A tryptophan sits on a helix of this target, with acidic side chains beside it and a strand running nearby. The target is a HicB-like antitoxin domain protein from unclassified Desulfobacteraceae, and the binder is a nanobody.

Target sequence: MLQNYPVNIIPDENSTVIACFPDVPEAMTVGTDEANALEWAQDALVVALSSYMDDRRDIPEPSFPEPGQKTVPLPSSFAVKLKIYQTKHHQIIKEAA

Starting nanobody: QVQLQESGGGLVQAGDSLRLSCAASGRTSSIFAMGWFRQAPGKEREFVAGIGWTRGLTHYADFVKGRFTISRDNVKNTVYLQMNSLKPEDTAVYYCAAIRLSGYVGSEEWYNYWGQGTQVTVSS

Folding the sequences together gives this model.
Amino acid sequence: MLQNYPVNIIPDENSTVIACFPDVPEAMTVGTDEANALEWAQDALVVALSSYMDDRRDIPEPSFPEPGQKTVPLPSSFAVKLKIYQTKHHQIIKEAA
Amino acid sequence: QVQLQESGGGLVQAGDSLRLSCAASGRTSSIFAMGWFRQAPGKEREFVAGIGWTRGLTHYADFVKGRFTISRDNVKNTVYLQMNSLKPEDTAVYYCAAIRLSGYVGSEEWYNYWGQGTQVTVSS
């Protein structure tokens, strides 16, 4: 049920840190350090995936983490909403085919 | 499409407090963060404070340090800037702005939507 998306942590100019998601290109943010960037990254991930649902798109599934990647979990209540959406969305596509 | 409307600006004396409001309307589900910027005459616009839409994470410019507080009301789709201990150098037009989907809360180039601005004047 709970899903974890791999995230790349990239140092930036000005001592900030970029967090971006290979599987969800729309989700990226910047933090003052790694911990701060990871906090904001969860928000970026939720907003981006909500946009997928609003646009009736297939939800990108998380890849397996590669060495050096961290992961960002979805909040539990959001993960449930996302699962319900995926089930319903796949049913609609299957019935239309 | 998101529209932003600021209110609460005005003329106050040094040491006074003032609370700015920014109401968001339209497709607010796409908002990642909202922020306040200010621009004094002859100066470039600068970041003041920002807040994340989902959990209320905050970020403040260094010059703000404890004098201003950003907050939000999710029911009203409204963000507030509480400004305490105001100084004449705080005189500026204050702009509300919003980031669509994702970006950096502290940098102007990530903000997609902007209000018209509200004037704050602090007399000595």

All structures here, and all gains or losses in binding, are computed rather than measured. Numbering is sequential along each chain, not an antibody scheme. Mutated residues always belong to the binder, and the partners they touch to the target.

The first trial puts tyrosine in place of Arg27, which forms a salt bridge from CDR1 to Asp55, and tryptophan in place of Tyr104, which rests on Val30 from CDR3. The pair likely makes a tighter binder than the start, by prediction, and both carry forward. Tyr27 lies against the target's Asp54 and hydrogen-bonds to it, while the binder's Ser29 loses its own bond there. Trp104 stays on Val30. Either new ring could help by covering more surface.

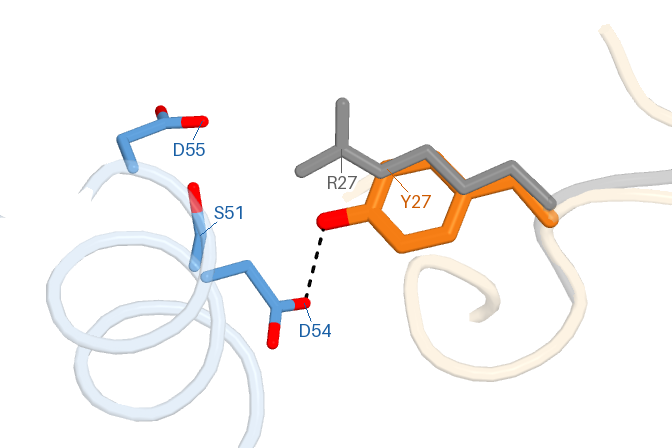
Tyrosine (orange) in place of Arg27 (gray), with target Ser51, Asp54 and Asp55 in blue. Dashes in these pictures mark polar contacts in a single prediction; the text follows the consensus of the predictions, so the two can differ.

Next come aspartate in place of Tyr27, the partner of Asp54, and asparagine in place of Leu57, which leans on Glu39 and Trp40 from CDR2. The predicted effect on binding, relative to the running best, is to reduce it sharply. Asn57 keeps Trp40 and bonds to Asp43, but Asp27 finds no lasting partner. An acid probably suits that acidic patch poorly.

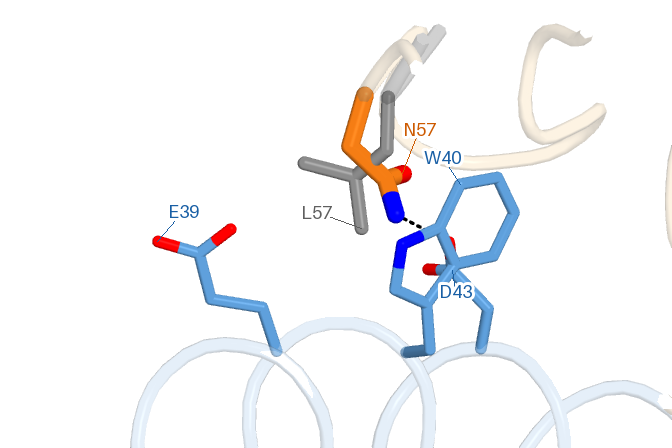
Asparagine in place of Leu57, with target Glu39, Trp40 and Asp43.

In CDR3, phenylalanine goes in place of Leu101, which grazes Ala44, Val47 and Ser51, and leucine in place of Val105, which sits against Trp40. Computed binding seems far weaker than for the running best. Phe101 meets Ser51 and Leu105 still meets Trp40, so the contacts leave the loss unexplained.

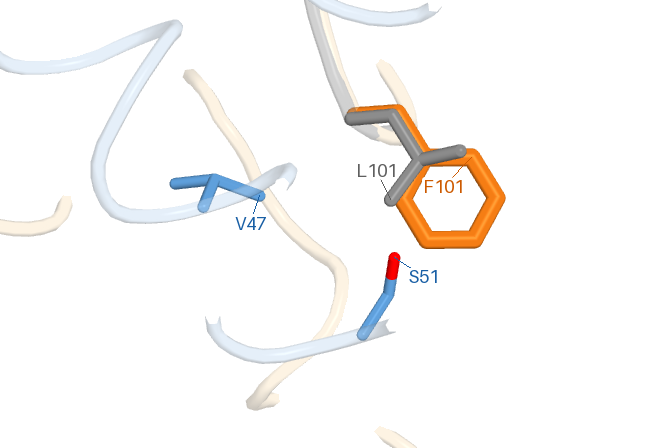
Phenylalanine in place of Leu101, with target Val47 and Ser51.

The fourth trial has histidine in place of Tyr27, asparagine in place of Thr54 and phenylalanine in place of Leu57. Tyr27 bonds to Asp54, Thr54 bonds to Asp43, and Leu57 covers Glu39 and Trp40. The prediction is a much looser binder. Phe57 keeps both partners, but His27 disengages and Asn54 only skims the helix, so the two lost hydrogen bonds may be the cost.

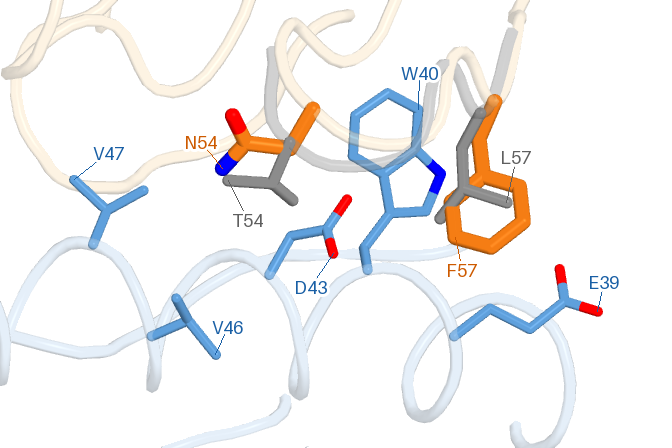
Phenylalanine in place of Leu57 and asparagine in place of Thr54, with target Glu39, Trp40 and Asp43.

Arginine then returns in place of Tyr27, at the Asp54 contact, alongside phenylalanine in place of Gly52, a CDR2 residue just within reach of Trp40. This is expected to reduce binding greatly. No reliable model of the complex emerges. The starting design accommodates Arg27, so suspicion falls on the bulky ring at 52.

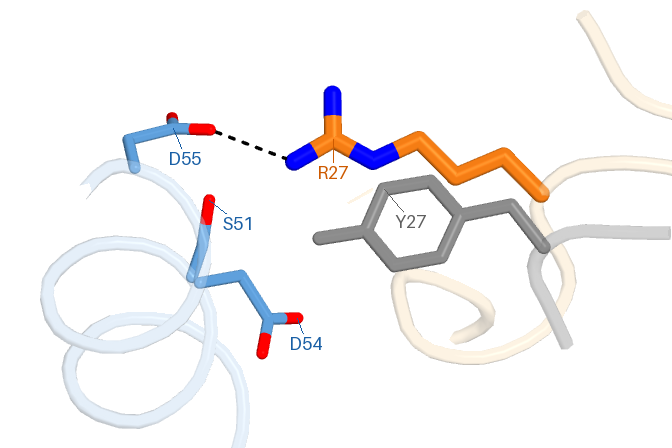
Arginine in place of Tyr27, with target Ser51, Asp54 and Asp55.

Another trial combines methionine in place of Leu57 (on Glu39 and Trp40), alanine in place of Leu101 (grazing the helix) and valine in place of Trp104 (on Val30). Predicted affinity is far below that of the running best. The binder's placement is uncertain, though shrinking two CDR3 side chains plausibly removes useful nonpolar surface.

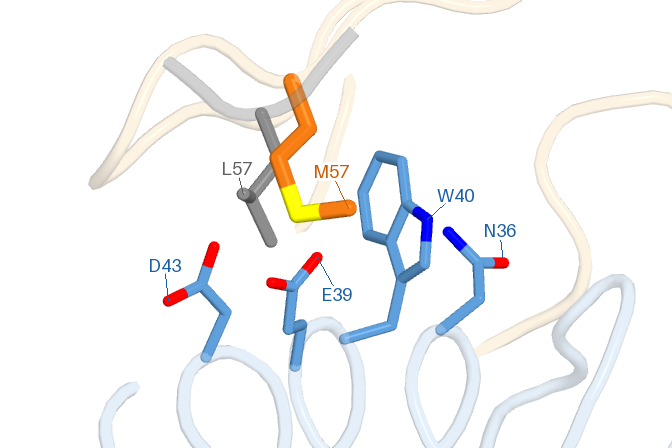
Methionine in place of Leu57, with target Glu39, Trp40 and Asp43.

Around the target's Trp40, the seventh trial puts glutamate in place of Ala33, asparagine in place of Leu57 and isoleucine in place of His59. Leu57 presses on that tryptophan, while the other two brush it. The modelled result is a much looser binder, with no dependable pose. Adding charge and polarity around an aromatic ring may be unfavorable.

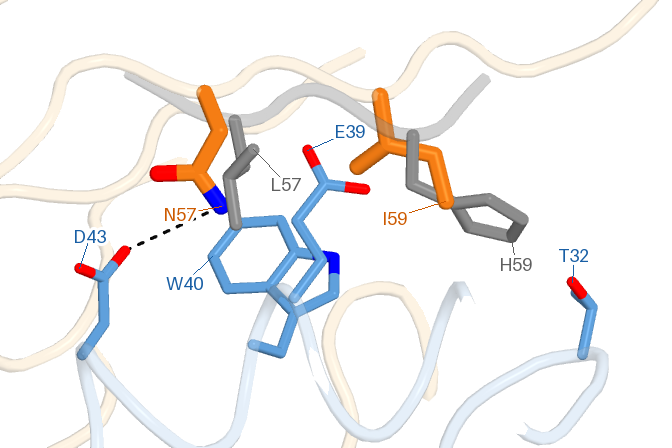
Asparagine in place of Leu57 and isoleucine in place of His59, with target Thr32, Glu39 and Trp40.

Within CDR2, glycine goes in place of Thr54, which bonds to Asp43, and proline in place of Leu57, the neighbor of Glu39 and Trp40. The computed effect is a steep reduction in binding. Pro57 retains both neighbors, Gly54 hardly reaches Asp43, and the binder's Arg55 rearranges its contacts. Glycine frees a backbone and proline constrains it, so the loop's preferred shape may change.

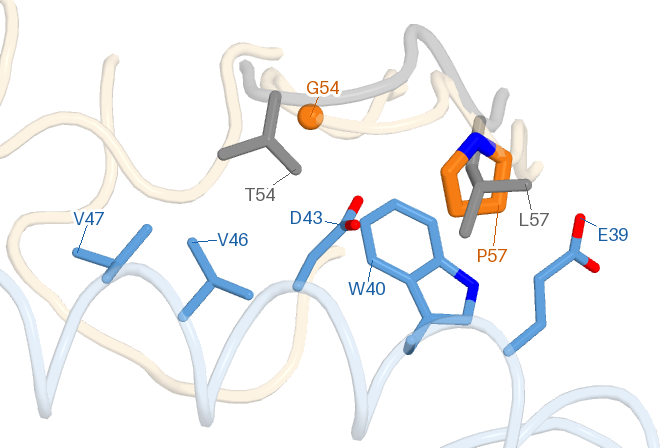
Proline in place of Leu57 and glycine in place of Thr54, with target Glu39, Trp40 and Asp43.

The ninth trial brings leucine in place of Phe32, leucine in place of Ser102 and histidine in place of Gly103. Phe32, in CDR1, nestles against Trp40, Asp43 and Ala44. Ser102 bonds to the backbone of Glu26 and Met28, and Gly103 uses its own backbone to bond with Met28 and Thr29. Binding seems far weaker in the prediction. The new contacts cannot be trusted, but larger side chains could disrupt the close pairing with the target's strand.

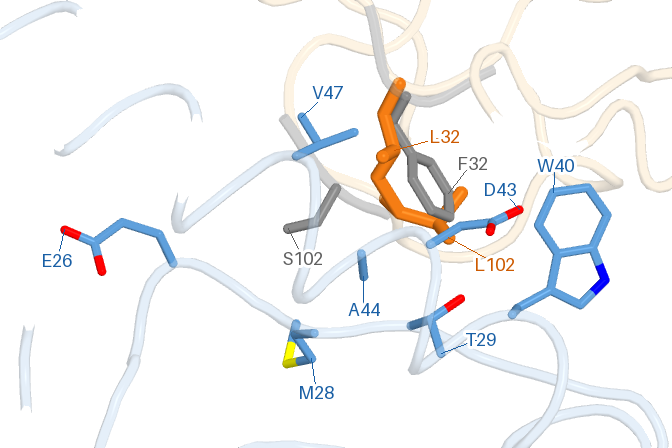
Leucine in place of both Ser102 and Phe32, with target Glu26, Met28, Trp40 and Ala44.

Next are arginine in place of Gly52 and proline in place of Leu101, which lightly touch Trp40 and the helix around Val47, respectively. Together they are predicted to make a far looser binder. The model settles on no clear arrangement. Arginine may lack room, and proline may distort CDR3.

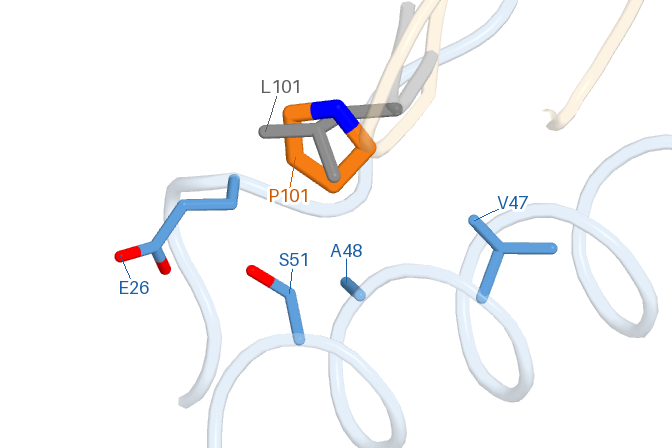
Proline in place of Leu101, with target Glu26, Val47 and Ser51.

Isoleucine in place of Phe32 and serine in place of Gly103 revisit the ring against Trp40 and the backbone link to Met28. The expected effect is to cut binding heavily. Again the pose is unresolved. Position 32 may need an aromatic ring, position 103 may have no space for a side chain, or both.

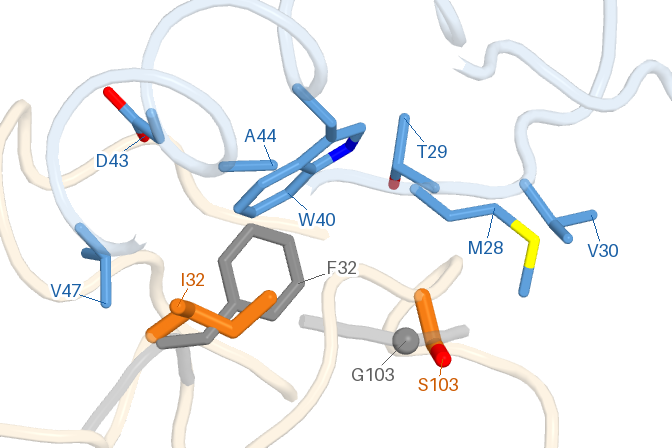
Isoleucine in place of Phe32 and serine in place of Gly103, with target Met28, Val30 and Trp40.

The twelfth trial puts tryptophan in place of Phe32 and glycine in place of both Ser102 and Ser107. Phe32 touches Trp40, Asp43 and Ala44, Ser102 bonds to Glu26 and Met28, and Ser107 has no regular partner. Predicted binding is stronger than for the running best, and all three carry forward.

Trp32 keeps the old contacts, reaches the target's Thr29 and hydrogen-bonds to the backbone of Trp40, something a phenylalanine ring has no NH group to do. Gly102 gives up the serine's bonds, but the binder's Leu101 now settles on Glu26 and Val47, and Gly103 trades its Thr29 bond for backbone pairing with Val30. Gly107 stays out of contact. The larger ring and a more pliable CDR3 may both contribute.

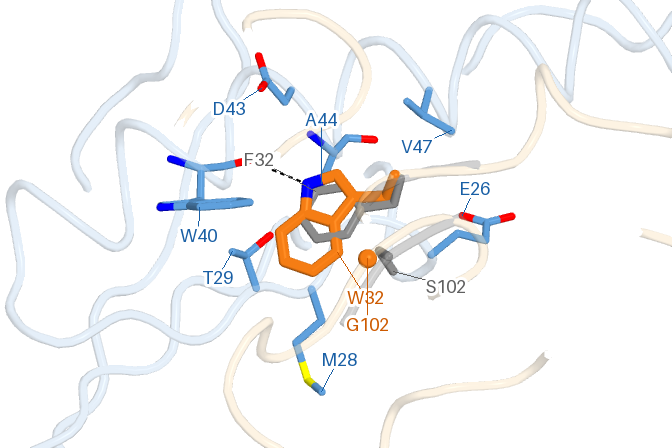
Tryptophan in place of Phe32 and glycine in place of Ser102, with target Glu26, Met28, Thr29 and Trp40.

On that design come lysine in place of Tyr27 (on Asp54), leucine in place of Gly52 (near Trp40) and proline in place of Gly103 (paired with Met28 and Val30). Modelling suggests a much looser binder, without a credible pose. Proline has no backbone NH to donate, so it probably disrupts the strand pairing, whatever the other mutations do.

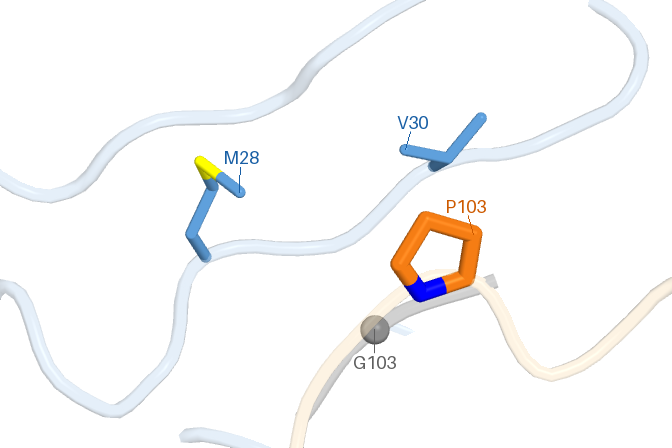
Proline in place of Gly103, laid onto the earlier design's pose, with target Met28 and Val30.

The following trial has asparagine in place of Tyr27 and aspartate in place of Gly52, again opposite Asp54 and Trp40. Its predicted effect is to reduce binding severely. Asn27 loses hold, and the binder's Trp32 loses its hydrogen bond. Asp52 presses against the target's Trp40 and Asp43, bringing two negative charges together, so repulsion is a likely contributor.

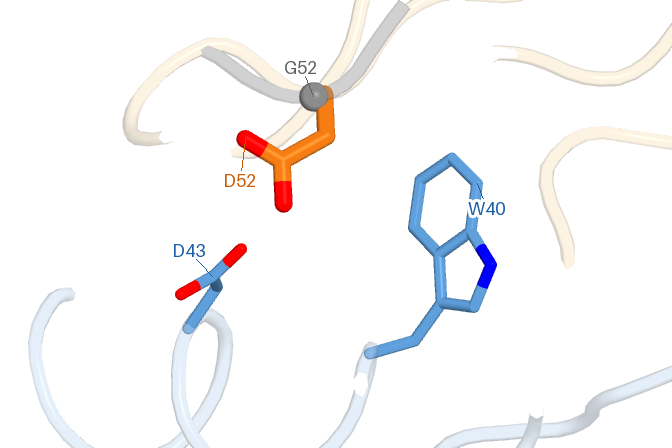
Aspartate in place of Gly52, with target Trp40 and Asp43.

Back in CDR2, methionine goes in place of Trp53, which has no consistent target contact, and valine in place of Thr54, which bonds to Asp43. Computed affinity seems higher than for the running best, and both mutations are kept. Met53 also stays clear of the target, Val54 rests against Asp43, and Trp32 gains a contact with Val47. Valine has threonine's shape without its hydroxyl, so fit may matter more here than the hydrogen bond, though Met53 could help indirectly.

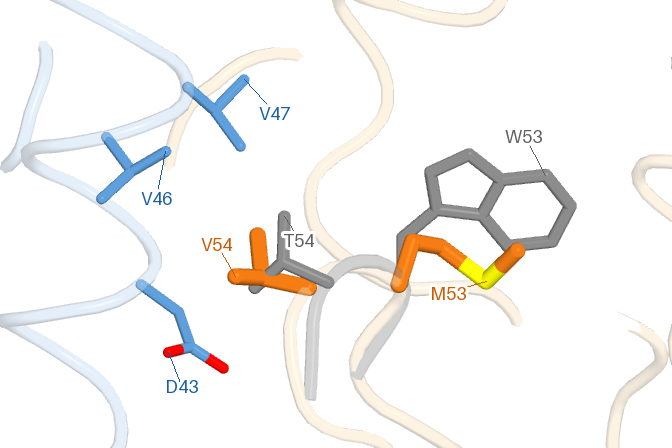
Valine in place of Thr54 and methionine in place of Trp53, with target Asp43, Val46 and Val47.

The sixteenth trial puts phenylalanine in place of Trp32, isoleucine in place of Val54 and threonine in place of Arg55. Trp32 spans strand and helix, Val54 touches Asp43, and Arg55 forms a salt bridge with Asp43 while bonding to Gln42 and the Glu39 backbone. The predicted result is a looser binder. Ile54 adds Val46 and Val47, and Thr55 bonds to Asp43, but these apparently cannot repay the lost salt bridge, the tryptophan's hydrogen bond and Gly103's pairing with Val30.

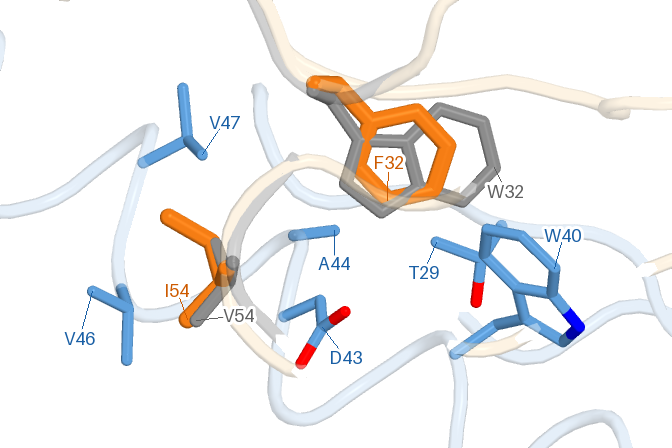
Phenylalanine in place of Trp32 and isoleucine in place of Val54, with target Trp40, Asp43, Val46 and Val47.

Isoleucine in place of Val54, on Asp43, appears again with histidine in place of Ile31, a CDR1 residue that brushes Val47. The modelled effect is a large drop in binding. His31 still brushes Val47, Ile54 touches Asp43 and Val47, and the binder's Trp104 slips off the target's Thr32. These small shifts do not account for so large a loss.

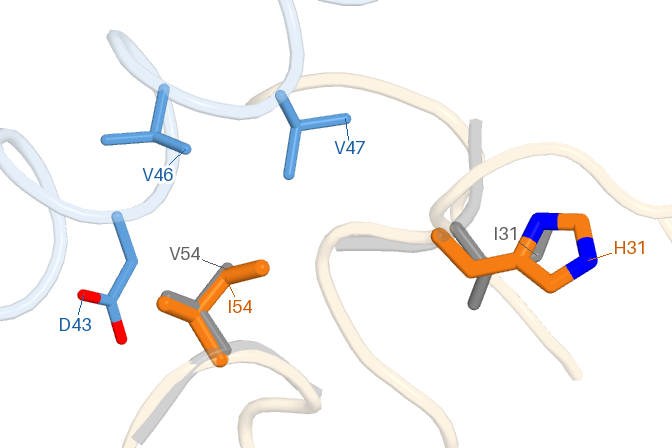
Isoleucine in place of Val54 and histidine in place of Ile31, with target Asp43, Val46 and Val47.

In CDR3, lysine goes in place of Leu101, which lies on Glu26 and Val47, and isoleucine in place of Trp110, which covers Met28. Expected binding is much weaker than for the running best. Lys101 keeps only Glu26, with no salt bridge, and Ile110 makes no stable contact. Losing two hydrophobic contacts is the likely cause.

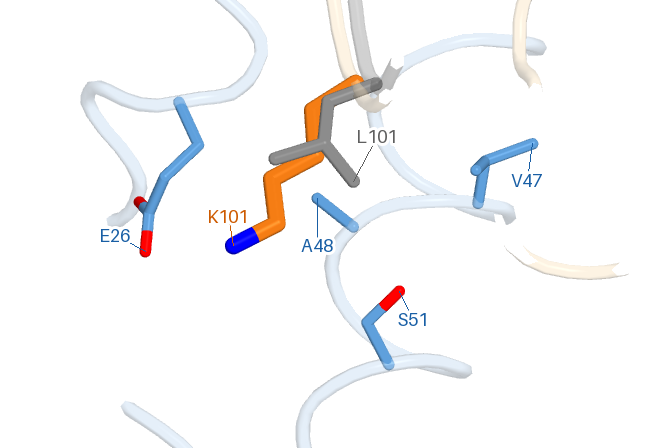
Lysine in place of Leu101, with target Glu26 and Val47.

The nineteenth trial combines leucine in place of Ile31 (near Val47), phenylalanine in place of Gly52 (near Trp40) and glycine in place of Arg55 (bonded to Glu39, Gln42 and Asp43). The computation points to a far looser binder and cannot place it with confidence. Crowding at 52 and the loss of arginine's bonds are both plausible reasons.

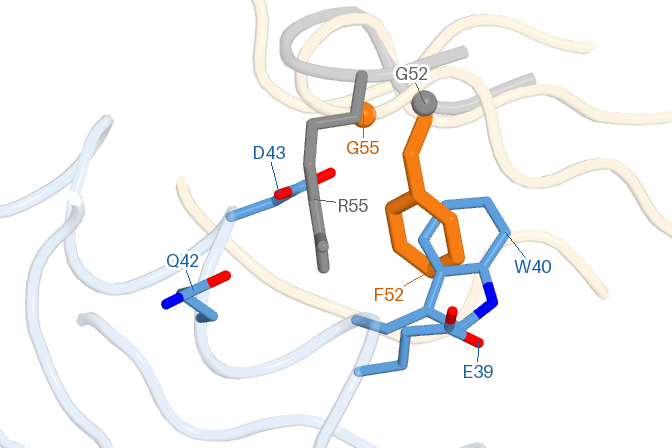
Glycine in place of Arg55 and phenylalanine in place of Gly52, laid onto the earlier design's pose, with target Glu39, Trp40, Gln42 and Asp43.

The best design overall comes from the fifteenth trial and is predicted to bind far better than the start, with a confidently modelled interface. Its new residues are Tyr27, Trp32, Met53, Val54, Gly102, Trp104 and Gly107.

Final sequence: QVQLQESGGGLVQAGDSLRLSCAASGYTSSIWAMGWFRQAPGKEREFVAGIGMVRGLTHYADFVKGRFTISRDNVKNTVYLQMNSLKPEDTAVYYCAAIRLGGWVGGEEWYNYWGQGTQVTVSS

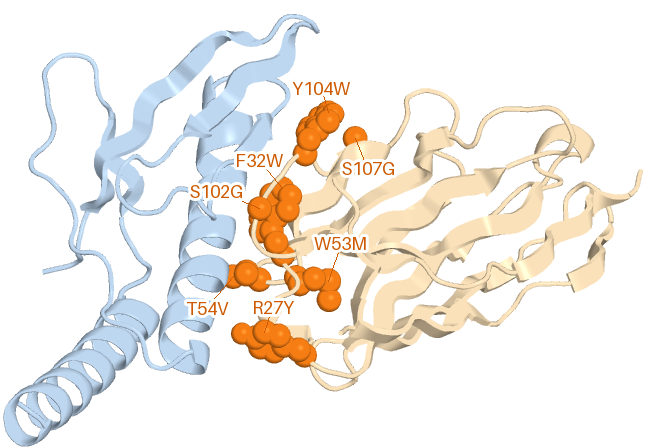
The final complex, with the target pale blue, the binder pale orange and side chains that differ from the start as orange spheres.

Because mutations arrive in groups, each position's preference is an inference. Around the target's Trp40, the predictions favor tryptophan at binder position 32, supported by the nonpolar Leu57 and Val105. At the target's Asp43 they favor a compact valine at 54 and a salt-bridging arginine at 55, and at its Asp54, a tyrosine at 27 that both packs and hydrogen-bonds. Along the strand they favor glycines at 102 and 103, the latter pairing backbone to backbone, while the binder's Leu101, Trp104 and Trp110 cover the target's Val47, Val30 and Met28. They disfavor side chains at 52 or 103, a nonaromatic residue at 32, acids facing the acidic helix, and smaller or charged replacements for the hydrophobic contacts of CDR3.